Mutating an antibody Fv against RNA polymerase subunit omega

The target was DNA-directed RNA polymerase subunit omega from Lentisphaerota.

Target sequence: MNNSYLERAKQNIPDPQILSVVAAKRAKQLAAGGRPMVKCDSENLLDIALLEIAEGLLSYEFPDENETSAPAEEETAAEEE

Starting Fv, numbered sequentially along each chain: VH: DVQLVESGGGLVQPGGSRKLSCAASGFSVSDDDMHWVRQAPEKGLEWVAYIIKDFNTRYYADTVKGRFTISRDNPKNTLFLQMTSLRSEDTAMYYCARELFFEDEGIRNLDVWGAGTTVTVSS VL: DIQLTQSPASLAVSLGQRVTISCRASESVASSGNNYVQWYQQKPGQPPKLLIYAASKLESGVPARFSGSGSGTDFSLNIHPVEEDDIAMYFCQQDYMSPLTFGGGTKLEIK

Here is the predicted structure of the unmutated complex.
């Protein structure tokens, strides 16, 4: 694991649990034949994933179980239509 | 059998918003990476965005980053492109496309395209 | 980003002749024996149609008179013999690395 990439990646995803999950999932995508978004000297898929995070290239989302859907306050929802 | 149908295009003023839809049939949008590609009048093809299956990681061209959002609704089998802060340079035919992936060989291509929907940004 | 340069921008040939369209990448699009270049045909008023993938593999349903070749940075689409149905724009595309990029296109006309 490249420590330089890890330290840079922490600047973009400071929570180590979230960082670990994102990096592992991206490395799995790369292993399945996903296309890299960076040039990397290492062939280690985790290093490639960490560099992608460090470059700010990964967009991640988790299921939004905590989204408030208060009735009548249809604010962000574009109003259920 | 496999088909993609775009909709939601039209005339919009600069700074406006528009949400494009791409209805899929013959496969599930959750099973494959999905793309948006656009073509300005009398111009070449420009890749816009994709969303990765399983992980829903999203990647955007620099020209649209921060203004466009790709998403999908798996129960409705539909891909979306939410466009905001539209500019005249965004005037184009917008296609959705499916990525076919050969896992054994690690080879990818855009094998199915819709007919497109036109967005025109003009005052 | 990997830039793709196509040439020529346009050409006109007689029926039955051979056409070669060139695509050059600004950096290698090859890895592990694969060349990540596709060729698309686009007829007027239609979406692009995949012809060739992985530089040289013919998509199902595409006539054998289409072929692709090349490796690394230099790729070619060959059409022989050219038929009336081949009047179209032709685009190369790389998906070696994001963002995906396309060549500028080549317009083929029949004399």
């Amino acid at each position: 694991m490249n420590n330089s990439y890890l330290e840079r990646a922490k600047q973009n995803i400071p929570d180590p649990q979230i960082l670990s999950v994102v990096a592992a999932k991206r490395a799995k995508q790369l292993a399945a034949g996903g296309r890299p978004m960076v040039k990397c000297d290492s062939e280690n898929l985790l290093d490639i994933a960490l560099l992608e995070i460090a470059e700010g290239l990964l967009s991640y989302e988790f299921p939004d179980e905590n989204e408030t859907s208060a009735p009548a306050e249809e604010e962000t929802a574009a109003e259920e239509e | 059998d496999v088909q993609l149908v775009e909709s939601g295009g039209g005339l919009v003023q600069p700074g406006g918003s528009r949400k494009l839809s791409c209805a899929a049939s013959g496969f599930s949008v959750s099973d494959d990476d999905m793309h948006w590609v656009r073509q300005a009048p009398e111009k070449g093809l420009e890749w816009v965005a994709y969303i990765i299956k399983d992980f829903n990681t999203r990647y955007y061209a620099d020209t649209v980053k921060g203004r466009f959002t790709i998403s999908r609704d798996n129960p409705k089998n539909t891909l979306f492109l939410q466009m905001t802060s539209l500019r005249s340079e965004d005037t184009a035919m917008y296609y959705c496309a499916r990525e076919l992936f050969f896992e054994d060989e690690g080879i990818r291509n855009l094998d199915v395209w819709g007919a497109g929907t036109t967005v025109t940004v003009s005052s | 980003d990997i830039q793709l340069t196509q040439s020529p921008a346009s050409l006109a040939v007689s029926l039955g002749q051979r056409v070669t369209i060139s695509c050059r990448a600004s950096e290698s699009v090859a890895s592990s024996g694969n060349n990540y270049v596709q060729w698309y045909q686009q007829k007027p008023g239609q979406p692009p149609k995949l012809l060739i993938y992985a530089a040289s593999k013919l998509e199902s349903g595409v006539p054998a008179r289409f072929s692709g070749s090349g490796s690394g940075t230099d790729f070619s689409l060959n059409i022989h013999p050219v038929e009336e149905d081949d009047i179209a724009m032709y685009f190369c595309q790389q998906d070696y690395m994001s963002p995906l990029t396309f060549g500028g296109g080549t317009k083929l006309e029949i004399k």

All structures and changes in binding were computed predictions, and none was checked by experiment.

Step 1. Light S98F and L100F replaced two residues that lay against target Arg35; the serine also touched target Met37 and shared a backbone hydrogen bond with Pro36. With both mutations made, binding was predicted to be poorer than for the starting design, which remained the reference. The variant could not be placed reliably, so crowding by the two rings was only a possible explanation.

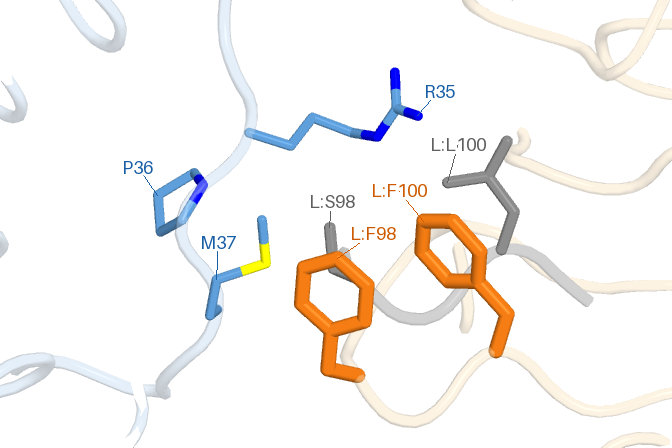
Light S98F and L100F near target Arg35, Pro36 and Met37, with old side chains gray, new ones orange and target residues blue. Throughout, dashed lines are the polar contacts of just the one model drawn; only those that persist from model to model count as bonds in the text.

Step 2. Heavy I52M changed a residue that grazed target Arg26 and Gln29, and light Y96K one that grazed target Arg35 and Pro36. When the pair went in, predicted affinity rose sharply, and this variant became the reference. Both new side chains made only faint contacts, heavy Met52 adding target Met37. Elsewhere, heavy Asp54 gained a salt bridge to target Lys25 and heavy Phe55 settled against target Val22 and Leu58, while light Asp95 lost a backbone hydrogen bond to target Arg35. The benefit may have been indirect, and neither mutation could be credited alone.

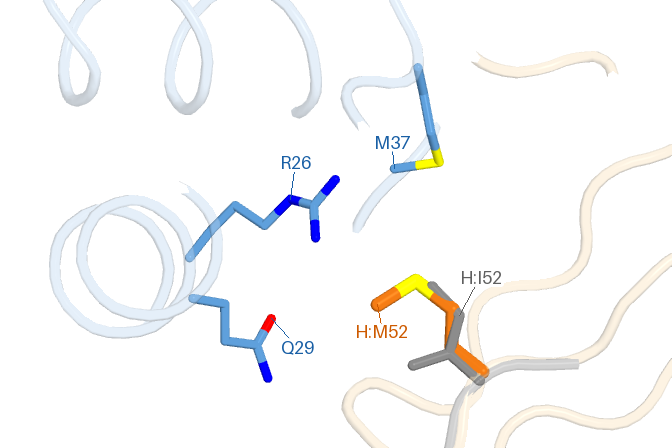
Heavy I52M near target Arg26, Gln29 and Met37, with the old binder laid onto the new pose.

Step 3. Heavy E99V and light E27D altered glutamates that formed salt bridges with target Arg35 and Lys39, respectively. The variant was predicted to associate less readily than the reference. Light Asp27 kept its bridge, but heavy Val99 made no lasting contact, and the shifted pose lost contacts from heavy Asp54 and Thr57. Removing a charge partner of target Arg35 was a plausible cause, though it was not tested alone.

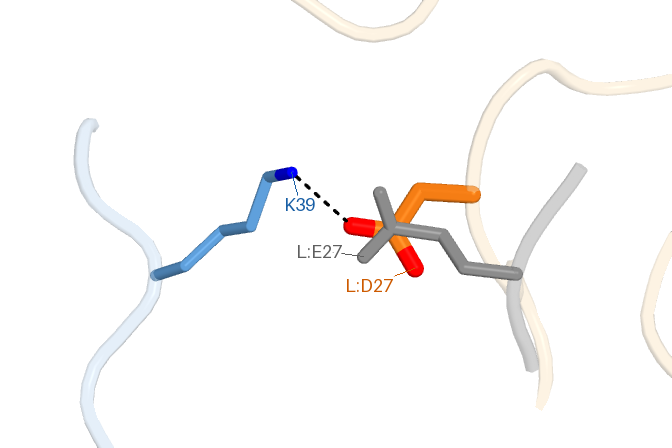
Light E27D beside target Lys39.

Step 4. Light M97A shortened a side chain that rested on target Val38 and Lys39. With this mutation, binding was expected to be poorer. Alanine only brushed target Arg35 and Pro36, suggesting that the position needed enough nonpolar bulk to reach its former partners.

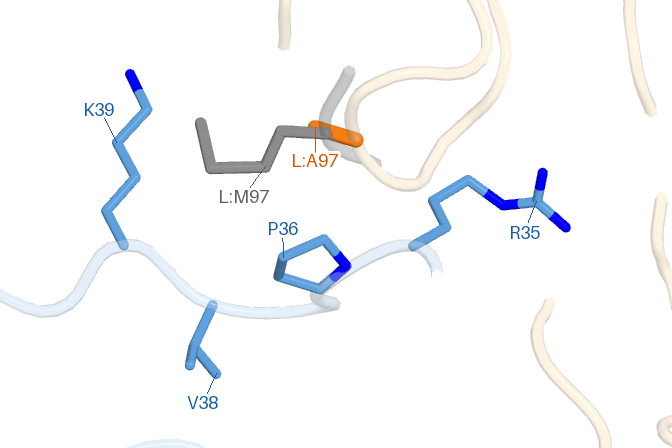
Light M97A with target Arg35, Pro36, Val38 and Lys39.

Step 5. Heavy F101L replaced a ring lying on target Gly33, and heavy G106S a glycine that skimmed target Ala32 and Gly33. When both were introduced, predicted affinity held, and the reference was unchanged. Leucine still covered target Gly33, so a ring seemed unnecessary there, and serine stayed peripheral. Heavy Asp54 lost its salt bridge and heavy Thr57 its hydrogen bond, with no evident net cost.

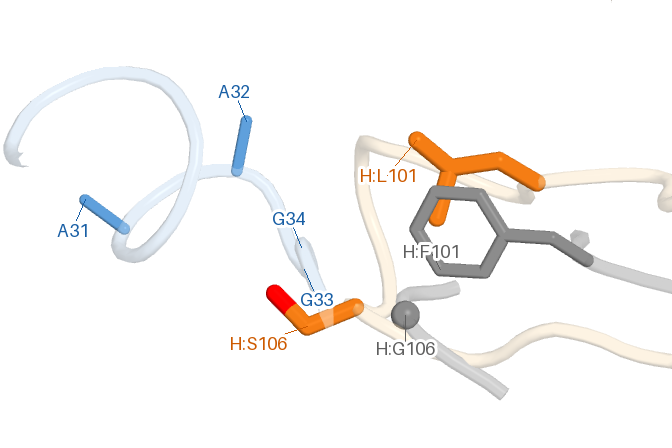
Heavy F101L and G106S beside target Ala31 to Gly34.

Step 6. Heavy R108T removed an arginine that hydrogen-bonded to the backbone of target Gly33 and lay against Arg35 despite their like charges. Light S98Y replaced a serine that hydrogen-bonded to target Arg35 and Pro36 and touched Met37. This variant was modelled as associating far less readily than the reference. Threonine made no stable contact, tyrosine packed against target Arg35 without the hydrogen bond, and the pose moved. Losing two polar anchors on this target loop probably contributed.

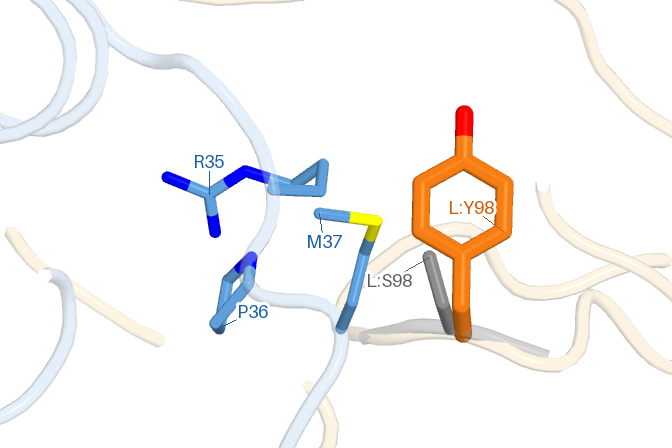
Light S98Y near target Arg35, Pro36 and Met37, with the old binder laid onto the new pose.

Step 7. Light M97I exchanged the methionine on target Val38 and Lys39 for a branched side chain. Once it was made, binding was predicted to be better, and the mutation joined the reference. The pose shifted, and isoleucine kept both contacts while adding target Pro36. Its stiffer, compact shape may have fitted this loop more closely while supplying the bulk that alanine lacked.

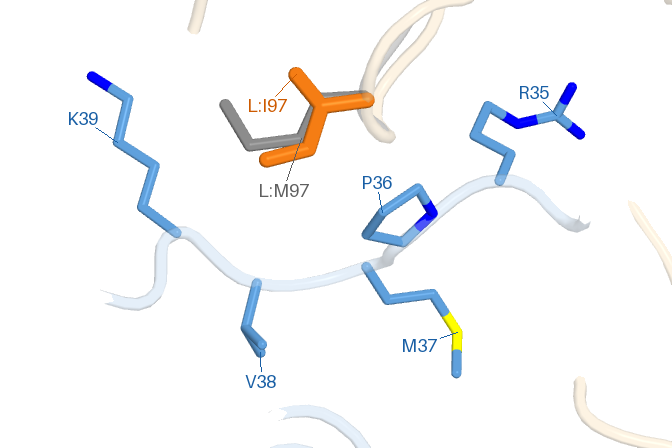
Light M97I along target Arg35 to Lys39, with the old binder laid onto the new pose.

Step 8. Heavy F55W enlarged a ring nestled against target Val22, Lys25, Arg26 and Leu58. When tryptophan went in, computed affinity fell. It touched target Lys25, Arg26 and Gln29 but left Val22 and Leu58, and light Ser98 lost its hydrogen bond to target Arg35. The larger ring apparently could not settle onto the two hydrophobic side chains.

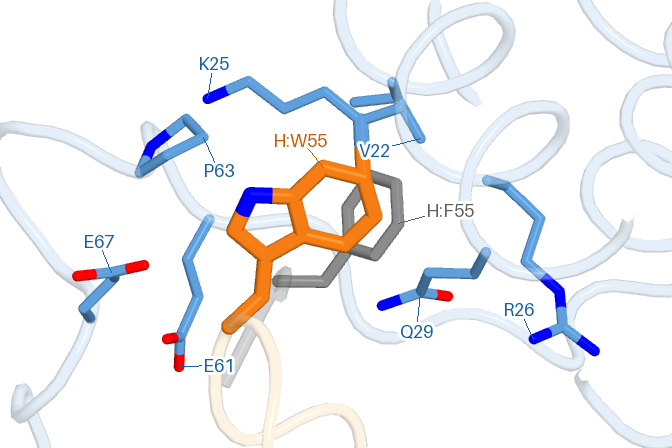
Heavy F55W near target Val22, Lys25, Arg26 and Gln29.

Step 9. Heavy F55E and light I97R put charges in place of the ring on target Val22, Lys25, Arg26 and Leu58 and the isoleucine on target Pro36, Val38 and Lys39. The variant was predicted to associate much less readily than the reference. No dependable pose emerged. Burying charge on nonpolar surfaces is generally costly, and either mutation could have been responsible.

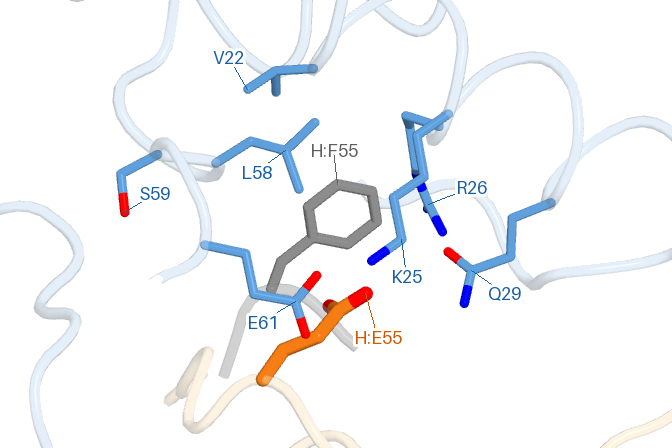
Heavy F55E near target Val22, Lys25, Arg26 and Leu58, with the variant laid onto the earlier design's pose.

Step 10. Heavy F55Y added a hydroxyl to that same ring, and heavy R58F replaced an arginine with no persistent target contact in the reference. With both made, binding was expected to be far poorer. In a shifted pose, heavy Phe58 met target Ser59, but heavy Tyr55 retained only target Lys25. As with tryptophan, leaving target Val22 and Leu58 may have mattered, although the two mutations were not separated.

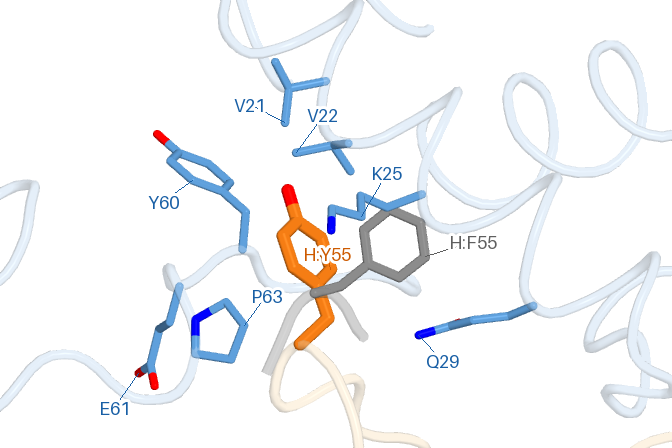
Heavy F55Y near target Val22, Lys25, Gln29 and Tyr60.

Step 11. Heavy T57S trimmed a methyl group from a residue that touched target Met37 and hydrogen-bonded to the backbone of target Leu57. When serine was put in, predicted affinity stayed about level, and the reference kept threonine. The hydrogen bond survived while the packing disappeared, implying that the methyl contributed little.

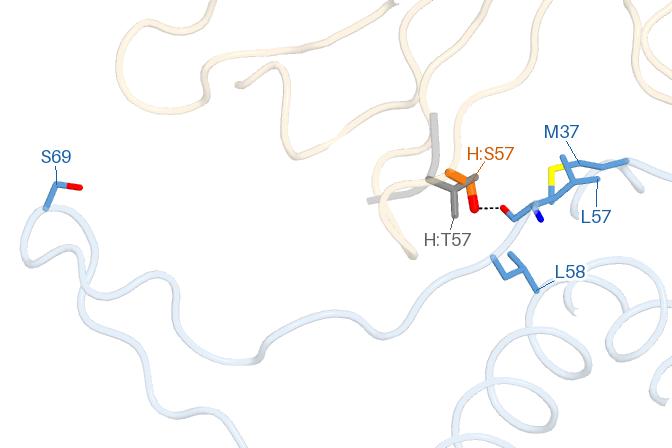
Heavy T57S with target Met37, Leu57 and Leu58.

Step 12. Light L100Y replaced the leucine lying against target Arg35. The variant was computed to associate far less readily than the reference. There was no trustworthy pose to explain why, but together with step 1, the result suggested little room for an aromatic ring here.

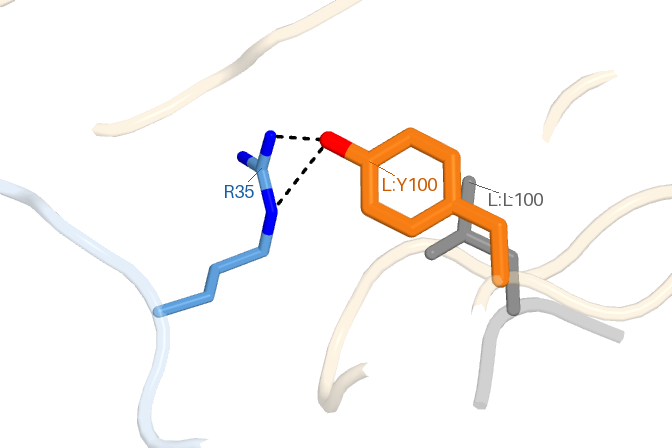
Light L100Y beside target Arg35.

Step 13. Light D95E lengthened an acidic side chain paired with target Arg35. With this mutation, binding was predicted to be comparable, and it was not carried forward. Glutamate preserved the salt bridge as the pose adjusted, so the exact length of the acid seemed unimportant.

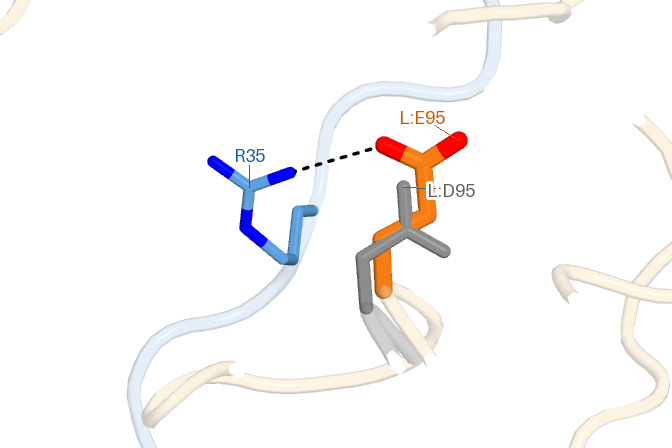
Light D95E beside target Arg35.

Step 14. Heavy T57S, at the contact with target Met37 and Leu57, was combined with heavy N109Y, where asparagine had no stable target contact. When both went in, predicted affinity rose, and the pair entered the reference. Serine kept its hydrogen bond, while tyrosine also made no lasting contact. Heavy Phe55 gained a backbone hydrogen bond with target Ser59, and heavy Phe101 reached target Gly34. Since T57S alone had been neutral, N109Y appeared to make the difference, perhaps by shaping heavy CDR3.

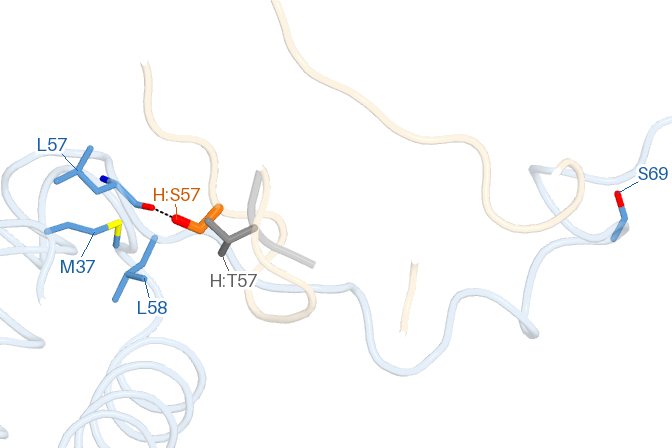
Heavy T57S near target Met37, Leu57 and Leu58.

Step 15. Heavy D33N neutralized an aspartate at the fringe of target Arg35, and light D95E lengthened one bridged to it. This variant was predicted to associate far less readily than the reference, and its pose was unresolved. Because D95E had been tolerated in the previous reference, suspicion fell on D33N or the combination. A negative charge can attract arginine even with little direct contact.

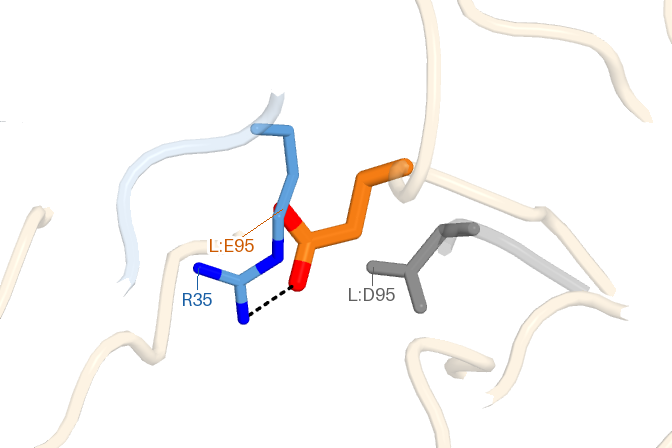
Light D95E with target Arg35.

Step 16. Heavy Y50W enlarged a ring on target Met37, and light I97V shortened the residue on target Pro36, Val38 and Lys39. With both made, binding was expected to be much poorer. Tryptophan added contact with target Arg35, but valine lost its packing, heavy Tyr59 left target Met37, and light Ser98 lost its bond to target Arg35. Valine's short reach echoed alanine's, though tryptophan may also have disturbed its neighbors.

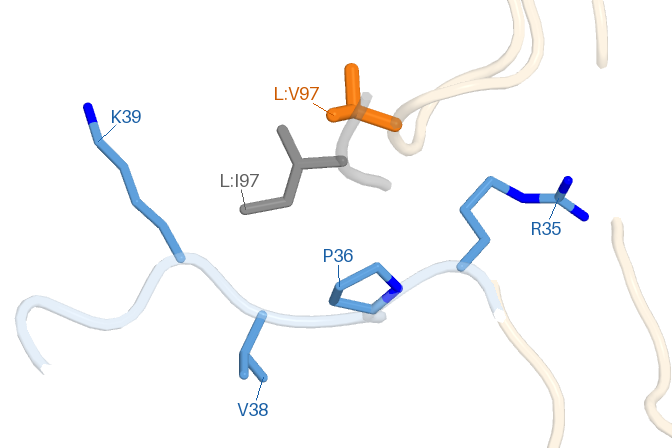
Light I97V with target Arg35, Pro36, Val38 and Lys39.

Step 17. Heavy D54E changed an aspartate bonded to target Lys25 and Gln29, and heavy F55H the ring on target Val22, Lys25, Arg26 and Leu58. When they were introduced, modelled affinity fell. Glutamate lost the salt bridge and only grazed target Gln29, histidine moved to target Tyr60, and heavy Ser57 switched its hydrogen bond from target Leu57 to Ser59. The more polar ring probably suited the hydrophobic patch less well, but the longer acid could also have contributed.

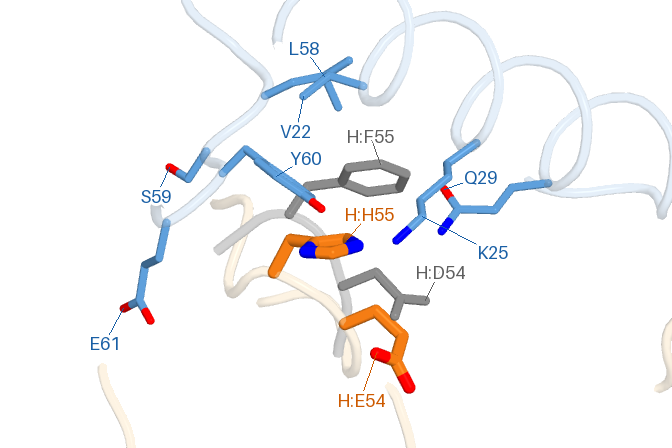
Heavy D54E and F55H near target Val22, Lys25, Gln29, Leu58 and Tyr60.

The best design was the reference from step 14, carrying heavy I52M, T57S and N109Y with light Y96K and M97I. It was predicted to bind far better than the starting Fv, and its interface was modelled with moderate confidence.

Final sequence: VH: DVQLVESGGGLVQPGGSRKLSCAASGFSVSDDDMHWVRQAPEKGLEWVAYIMKDFNSRYYADTVKGRFTISRDNPKNTLFLQMTSLRSEDTAMYYCARELFFEDEGIRYLDVWGAGTTVTVSS VL: DIQLTQSPASLAVSLGQRVTISCRASESVASSGNNYVQWYQQKPGQPPKLLIYAASKLESGVPARFSGSGSGTDFSLNIHPVEEDDIAMYFCQQDKISPLTFGGGTKLEIK

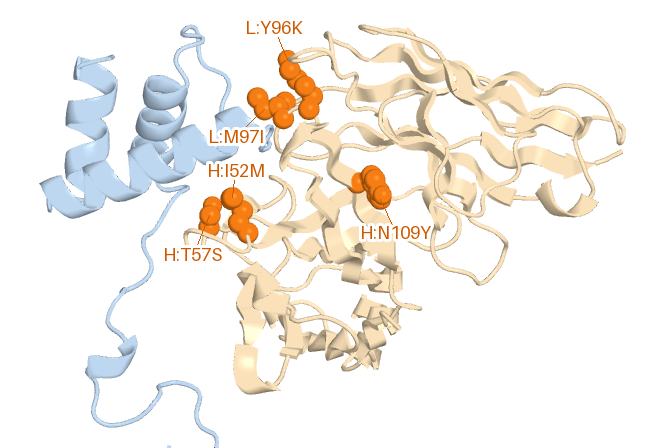
The final complex, with the target pale blue, the binder pale orange and side chains that differ from the start as orange spheres.

The predictions favored a binder that surrounded target Arg35 with acids at heavy 99 and light 95, and probably heavy 33, alongside a small hydrogen-bonding serine at light 98 and leucine at light 100. Along the same target loop, heavy Arg108 held the backbone of Gly33, heavy Tyr50, Met52 and Tyr59 covered Met37, and light Glu27 paired with Lys39. Isoleucine was the best residue tried at light 97, spanning target Pro36, Val38 and Lys39.

Around the target helix, they favored phenylalanine at heavy 55, reaching both target Val22 and Leu58, flanked by aspartate at heavy 54 for target Lys25 and a small hydroxyl side chain at heavy 57 for the backbone of target Leu57. Tyrosine at heavy 109 seemed to help indirectly. The changes to avoid, several seen only in pairs, were aromatic rings at light 98 or 100, loss of negative charge around target Arg35, short or charged residues at light 97, and larger or more polar replacements for heavy Phe55.